# Side-chain swaps in a nanobody directed at ferritin

The target was a ferritin from Gammaproteobacteria, a member of the iron-storage protein family. The site lay mostly on helices and mixed charged side chains with aliphatic and aromatic ones.

Target sequence: MLKTDMIDKLNEQMNLELYSSLLYQQMSAWCSYHSFEGAAAFLRRHAQEEMTHMQRLFDYLTDTGSLPRINAIASPFAEYASLDELFRQTYEHEQLINAKK

Starting nanobody sequence: QVQLQESGGGLVQPGGSLRLSCTASESLVLFDENGWYRQISGKERELVARIKANDGSTDYSDSVKGRFTITRDNTKNTVYLQMNSLKRGDTAVYYCNARRGTASSDYDIWGQGTQVTVSS

In silico complex, binder last:
Amino acid sequence: MLKTDMIDKLNEQMNLELYSSLLYQQMSAWCSYHSFEGAAAFLRRHAQEEMTHMQRLFDYLTDTGSLPRINAIASPFAEYASLDELFRQTYEHEQLINAKK
Amino acid sequence: QVQLQESGGGLVQPGGSLRLSCTASESLVLFDENGWYRQISGKERELVARIKANDGSTDYSDSVKGRFTITRDNTKNTVYLQMNSLKRGDTAVYYCNARRGTASSDYDIWGQGTQVTVSS
Repeated sequence: MLKTDMIDKLNEQMNLELYSSLLYQQMSAWCSYHSFEGAAAFLRRHAQEEMTHMQRLFDYLTDTGSLPRINAIASPFAEYASLDELFRQTYEHEQLINAKK
Repeated sequence: QVQLQESGGGLVQPGGSLRLSCTASESLVLFDENGWYRQISGKERELVARIKANDGSTDYSDSVKGRFTITRDNTKNTVYLQMNSLKRGDTAVYYCNARRGTASSDYDIWGQGTQVTVSS
């Protein structure tokens, strides 16, 4: 049985991973729209990877007797000034979610 | 920040056994993979063993297959390396690693290392 504090931390992280998946999917759409097909494919693969991170946390919570809670999810930002700006935001996002652990 | 702490290193005779432990400050389920690497004096750090979080599959370097076993205990947030039939060539600093793929790069966390010395 997990402690309540650990359950809350894992559930919060699960929701961050879910948001990350949606963010990278949205970024992939922006890249494809602007004909950056390599970047679009890269971001699409990482959207899938973030979903596997979310699913692993979801499964662990379930397997240890907890009910995972998916929270309200803000719409990912869909407009970027440039490919450089998009990847700067990707880097900053990854720093934030990894620093919280 | 997640931290990894190795323990269990020491001096052992050839043919002996040691069990290394690597305890994480946060849950291991946050990472895609855990591993043990070693650095033999004068050489580059090399993979010893790794274990994937999703299916528990393991991979070993040829030099340790059949002698070393990596396991993971999510309840204790600890990764183990059981080292049997130790040889002088296994003398090295052993490092625990936790890894997760990201959109910007792989996110790697390393422990401080623990010395294993195999000597008669």

Everything said here about binding derives from computed structures, not from measurements. Residues are numbered sequentially along each chain, without an antibody numbering scheme. Each mutant was built from and compared with the reference, the best design up to that point.

## L30I + A103G + Y107E

In the starting nanobody, Leu30 of CDR1 lay against ferritin's Gln13 and Leu57. In CDR3, Ala103 touched the target's Tyr24 and His46 and made a backbone hydrogen bond to Glu94, while Tyr107 rested on the target's Asn98. Swapping all three was predicted to be strongly deleterious. No reliable binding mode emerged, and the loss could not be assigned to any one swap.

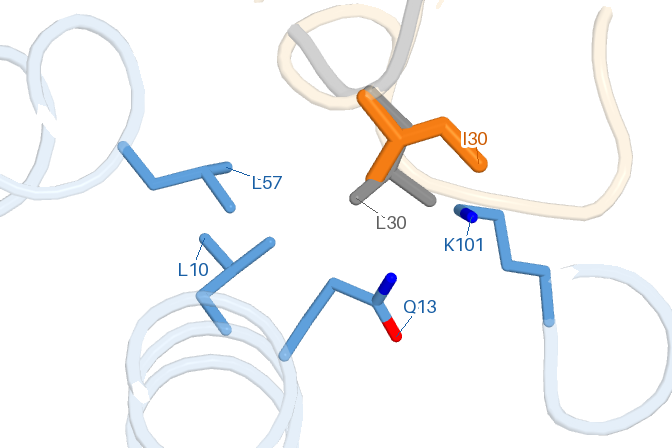
L30I overlaid on the earlier pose near ferritin's Gln13 and Leu57, with the old side chain gray, the new one orange and target residues blue. These views use one predicted model apiece and draw its polar contacts as dashes; the discussion ignores those that don't recur across predictions.

## L30F

Here Leu30, with its contacts to ferritin's Gln13 and Leu57, was replaced by phenylalanine. The swap was expected to enhance affinity, and the mutant became the reference. Phe30 kept Gln13, exchanged Leu57 for the target's Lys101, and gained a backbone hydrogen bond to Arg56. A flat ring probably suited the hydrocarbon stems of the glutamine and lysine.

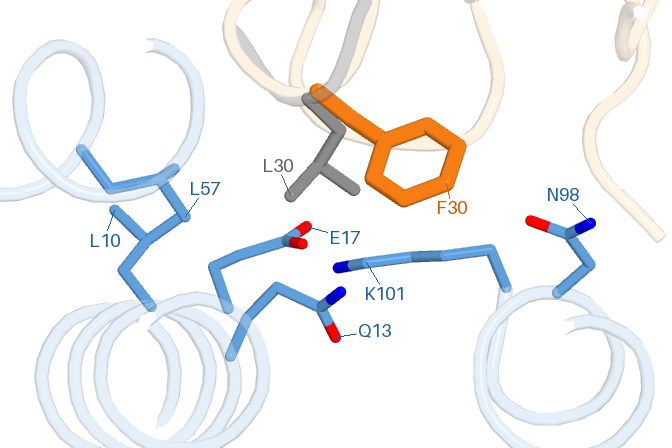
L30F near ferritin's Gln13, Leu57 and Lys101.

## R100A

Arg100 of CDR3 formed salt bridges with ferritin's Glu17 and Glu50 and both stacked against and hydrogen-bonded to His53, although it lay near the like-charged Arg56. Truncation to alanine was expected to reduce affinity sharply. The complex could no longer be modelled with confidence, suggesting that a long, positive side chain anchored the loop at these acidic residues.

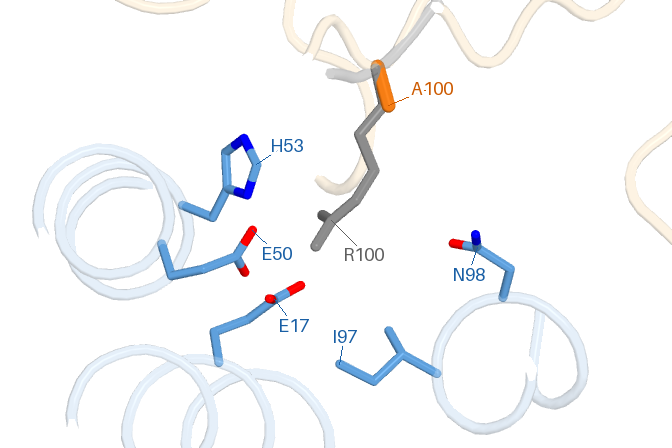
R100A overlaid on the earlier pose, with ferritin's Glu17, Glu50 and His53.

## V29I + F30H + G101L

Val29 of CDR1 contacted ferritin's Leu57 and Tyr60, and Phe30 its Gln13 and Lys101; both backbones bonded to Arg56. Gly101 of CDR3 only grazed the target's Glu50 and His53. The combination was predicted to be highly deleterious and gave no dependable pose. A more polar ring at 30 or crowding at 101 might have contributed, but neither was tested alone.

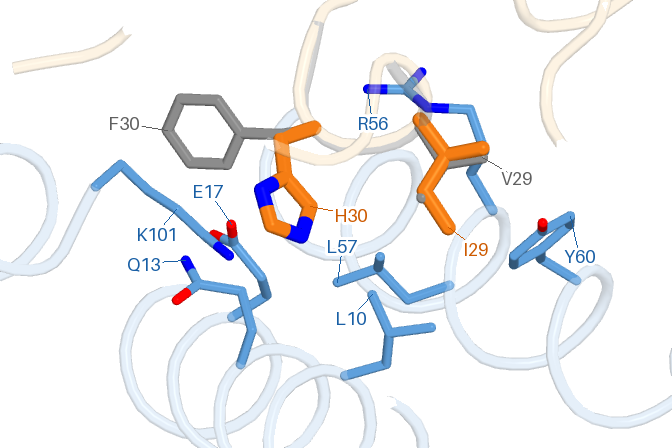
F30H and V29I overlaid on the earlier pose, near ferritin's Gln13, Arg56, Leu57 and Tyr60.

## Y107D

This swap put a short, acidic side chain in place of the ring that lay on ferritin's Asn98. It was expected to reduce affinity greatly, and the nanobody's placement became uncertain. Aspartate presumably could not supply the same packing surface, and its charge may have been unwelcome at a site rich in glutamates.

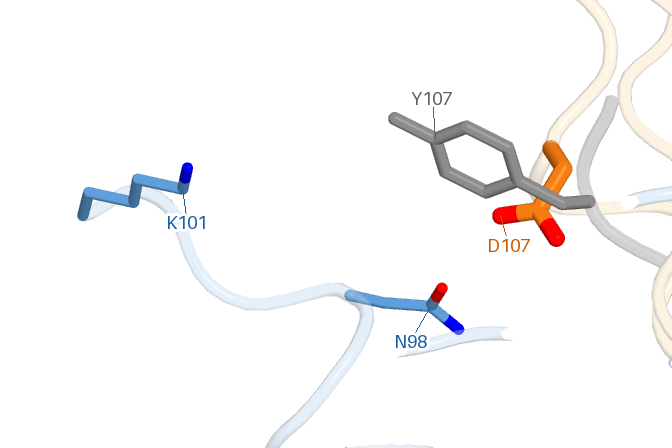
Y107D beside ferritin's Asn98 and Lys101.

## F30Y

Tyrosine added a hydroxyl to the ring that sat against ferritin's Gln13 and Lys101. The predicted effect was strongly deleterious. With no trustworthy pose to inspect, the cause was unclear, though the longer, polar tip may have been hard to accommodate.

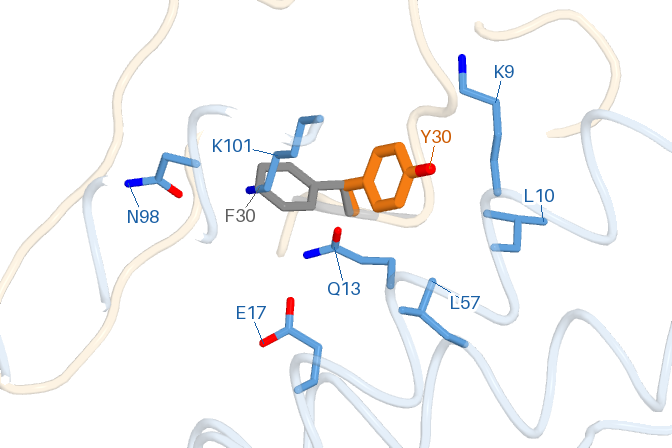
F30Y near ferritin's Gln13, Glu17 and Lys101.

## V29I

Val29, which lay on ferritin's Leu57 and Tyr60 and bonded to Arg56 through its backbone, was lengthened to isoleucine. This was predicted to be neutral, and valine stayed. Ile29 preserved those contacts and also leaned on Arg56. Either branched side chain apparently served, making this swap an unlikely sole cause of the loss with V29I + F30H + G101L.

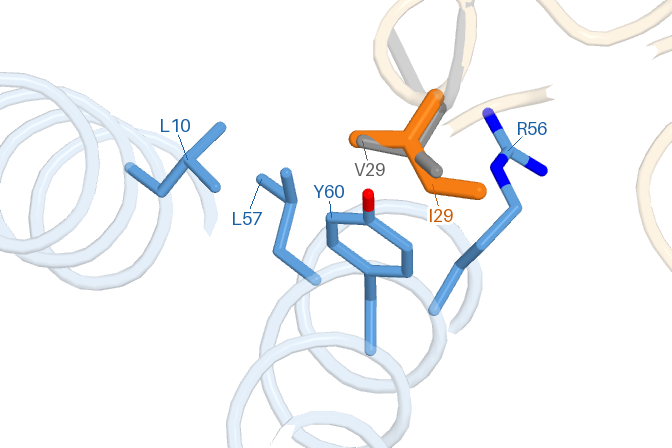
V29I against ferritin's Arg56, Leu57 and Tyr60.

## F31A + D32E + S104Q

In CDR1, Phe31 made a backbone hydrogen bond to ferritin's Arg56, while Asp32 paired with that arginine's charge and hydrogen-bonded to His53. Ser104 of CDR3 touched the target's Tyr91. Together the swaps were expected to reduce affinity severely, and no convincing complex was obtained. Glutamate's extra length could have upset the polar network despite its conserved charge, but the other swaps could equally have been responsible.

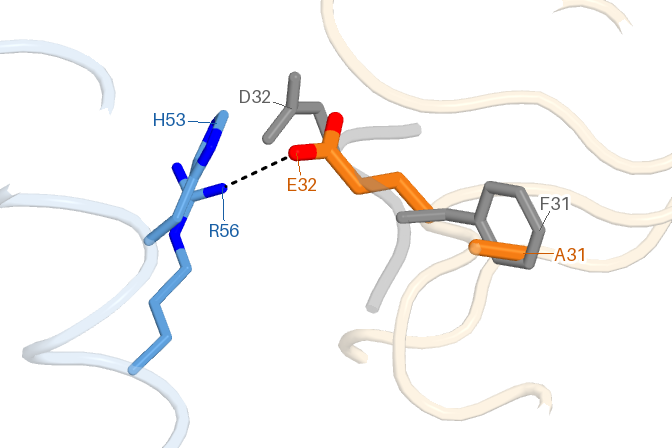
D32E and F31A beside ferritin's His53 and Arg56.

## E26W + D32Y + S104Y

Aromatic residues replaced Glu26 of CDR1, which by now only brushed ferritin's Lys101; Asp32, the partner of the target's His53 and Arg56; and Ser104, which met its Tyr91. This mutant was predicted to be very deleterious, again without a credible pose. Tyrosine could not retain the salt bridge to Arg56, a plausible cost that was not separated from the added bulk elsewhere.

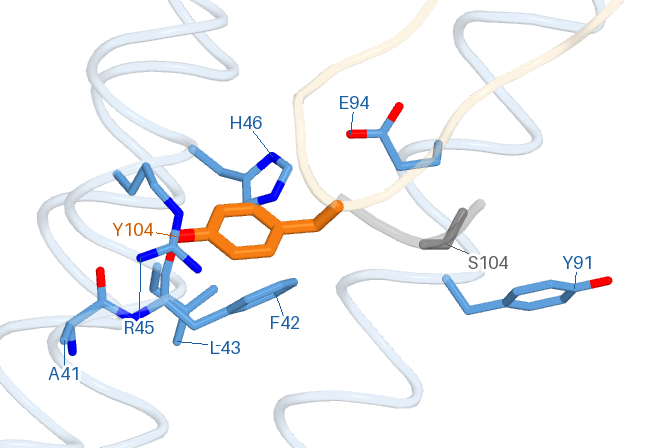
S104Y overlaid on the earlier pose, with ferritin's His46, Tyr91 and Glu94.

## A103I

Ala103 offered only a methyl group to ferritin's Tyr24 and His46, along with its backbone bond to Glu94. Isoleucine was predicted to be beneficial and was carried into the reference. The hydrogen bond disappeared, but Ile103 nestled among the target's Tyr24, Phe42, Leu43, His46, Thr90 and Glu94. It probably filled a largely hydrophobic pocket that alanine had left partly empty.

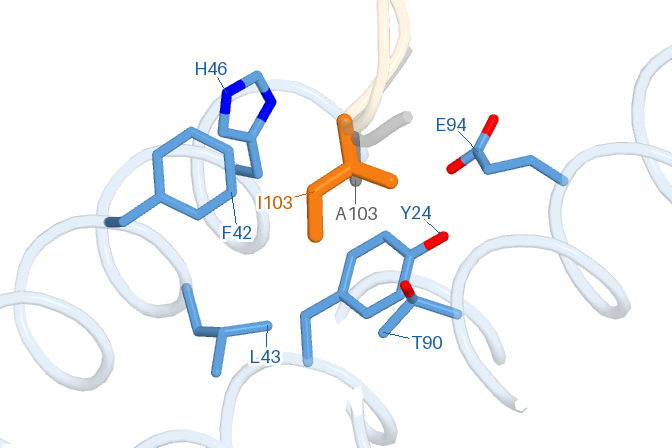
A103I among ferritin's Tyr24, Phe42, Leu43, His46, Thr90 and Glu94.

## T102P

Thr102 of CDR3 made only glancing contact with ferritin's His46, Glu49, Glu94 and Asn98. With proline there, affinity was expected to fall steeply, and no well-defined pose remained. Such light contacts hardly explained the loss. More likely, proline's constrained backbone distorted the loop between the nanobody's Arg100 and Ile103.

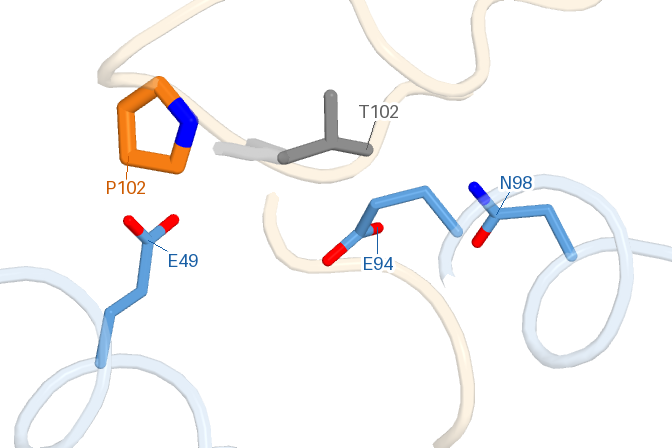
T102P overlaid on the earlier pose, near ferritin's Glu49, Glu94 and Asn98.

## I103F

Ile103, seated in the pocket lined by ferritin's Tyr24, Phe42 and Leu43, was enlarged to phenylalanine. The swap was expected to reduce affinity, so isoleucine remained. The ring kept most contacts and reached the target's Phe87, but lost Tyr24. The pocket seemed to fit a branched side chain better than either a methyl group or a broad, rigid ring.

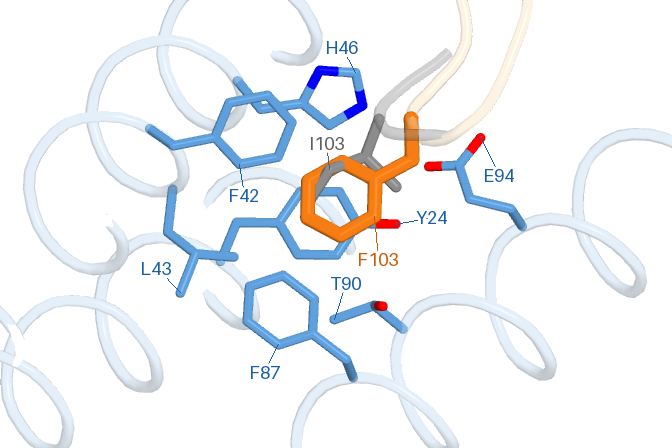
I103F among ferritin's Tyr24, Phe42, Leu43 and Phe87.

## T102S

Serine removed a methyl group from Thr102, which skimmed ferritin's His46, Glu49, Glu94 and Asn98. The prediction was neutral, leaving the reference unchanged. Ser102 did hydrogen-bond to the target's Glu94, but such a bond may gain little when it merely replaces bonds to water.

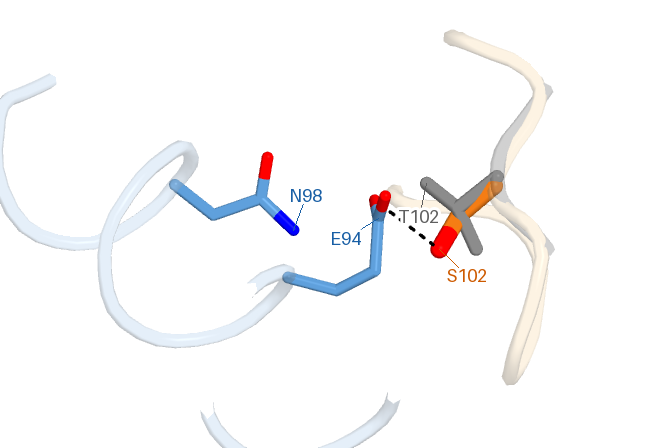
T102S near ferritin's Glu94 and Asn98.

## S104W

Ser104, in contact with ferritin's Tyr91, gave way to tryptophan. Affinity was expected to stay about the same, and serine was retained. Trp104 lay against the target's Phe87 and Tyr91 and hydrogen-bonded to Thr90. The position evidently had room for bulk, although the contacts did not explain why nothing was gained.

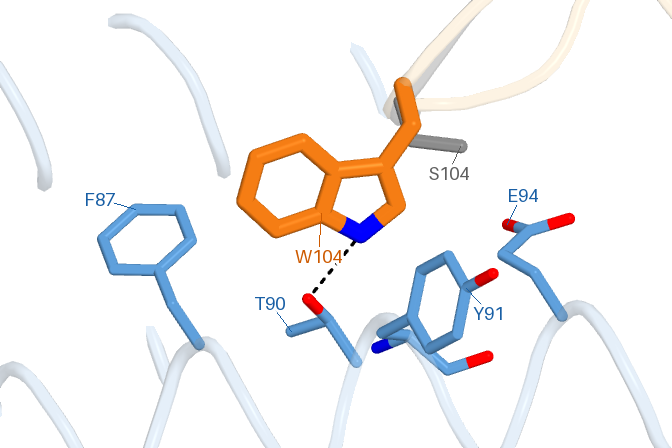
S104W beside ferritin's Phe87, Thr90 and Tyr91.

## L28I + G101I + T102S

Leu28 of CDR1 had no persistent target contact. Gly101 lightly touched ferritin's Glu49, Glu50 and His53, and Thr102 was just as loosely engaged. The three swaps together were expected to enhance affinity, and all entered the reference.

Ile28 still made no steady contact, Ile101 packed against the target's Glu49, and Ser102 bonded to its Glu94. The nanobody's Val29 also settled onto ferritin's Arg56. Since T102S alone had been neutral, new packing or a stiffer loop from Ile101 was a reasonable explanation, but an indirect effect of Ile28 or cooperation among the swaps remained possible.

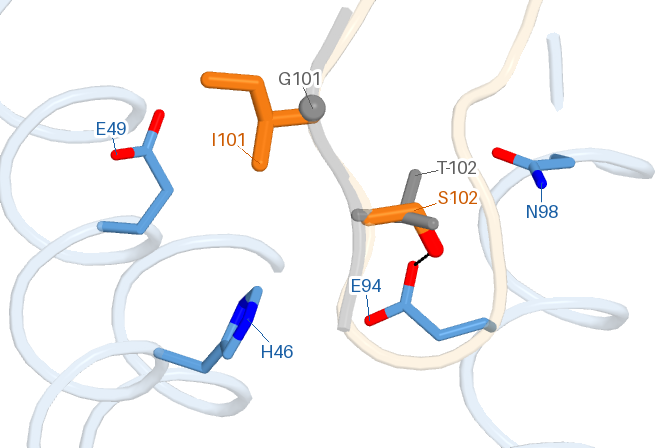
G101I and T102S near ferritin's His46, Glu49 and Glu94.

## F30Y in the updated reference

Phe30, still against ferritin's Gln13 and Lys101 and backbone-bonded to Arg56, was again swapped for tyrosine. This was predicted to be deleterious, though less so than before. Tyr30 held those contacts and added a hydrogen bond to the target's Asn98. Meanwhile, the nanobody's Val29 lost its packing on Arg56, and its Ser104 met ferritin's Glu94. In both backgrounds, accommodating the hydroxyl may have cost more than it returned.

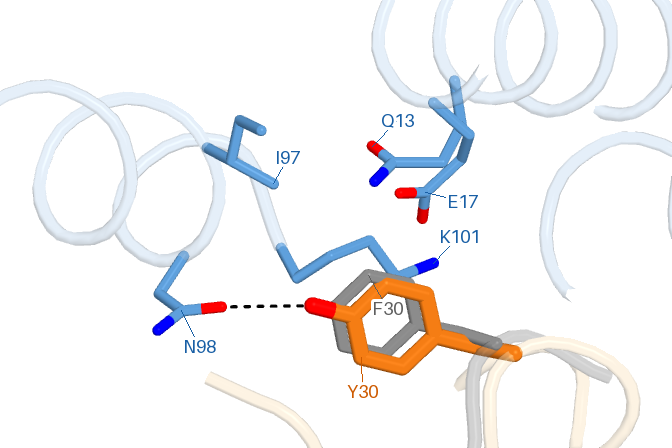
F30Y near ferritin's Gln13, Asn98 and Lys101.

## Y107S

Tyr107, lying on ferritin's Asn98, was shortened to serine. Reduced affinity was expected, and tyrosine was kept. Ser107 made no lasting target contact, and the nanobody's Val29 and Ser104 changed contacts just as they had with the preceding mutant. Because an uncharged replacement also fared worse, the ring itself probably mattered; aspartate's charge may have deepened the earlier loss.

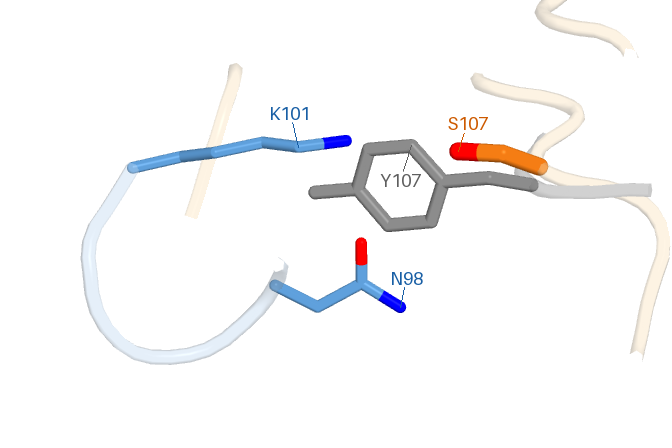
Y107S beside ferritin's Asn98 and Lys101.

## The resulting design

The best design carried L28I + L30F + G101I + T102S + A103I. It was expected to have much higher affinity than the starting nanobody, although its interface was predicted with only moderate confidence.

Final sequence: QVQLQESGGGLVQPGGSLRLSCTASESIVFFDENGWYRQISGKERELVARIKANDGSTDYSDSVKGRFTITRDNTKNTVYLQMNSLKRGDTAVYYCNARRISISSDYDIWGQGTQVTVSS

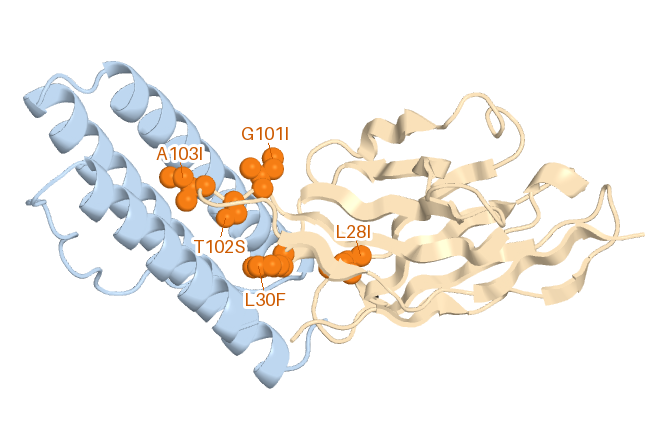
The final complex, with ferritin pale blue, the nanobody pale orange and side chains that differ from the start as orange spheres.

## What this ferritin surface wanted

In CDR3, the predictions favored arginine at 100 to pair with ferritin's Glu17 and Glu50, a branched hydrophobic residue at 103 for the pocket around its Tyr24, Phe42 and Leu43, and an aromatic ring at 107 over its Asn98. Ile101 and Ser102 were favored only as a group with Ile28, while position 104 tolerated serine or tryptophan.

In CDR1, they favored phenylalanine at 30 against the target's Gln13 and Lys101, with valine or isoleucine at 29 on its Leu57 and Tyr60. Backbone bonds from this loop and the salt bridge from Asp32 held ferritin's Arg56. Keeping Asp32 appeared prudent, though it was never swapped alone.

The predictions weighed against alanine at 100, proline at 102, phenylalanine at 103, tyrosine at 30, and small or acidic residues at 107. They rewarded well-fitted nonpolar packing around the existing salt bridges, whereas an added side-chain hydrogen bond was not enough by itself.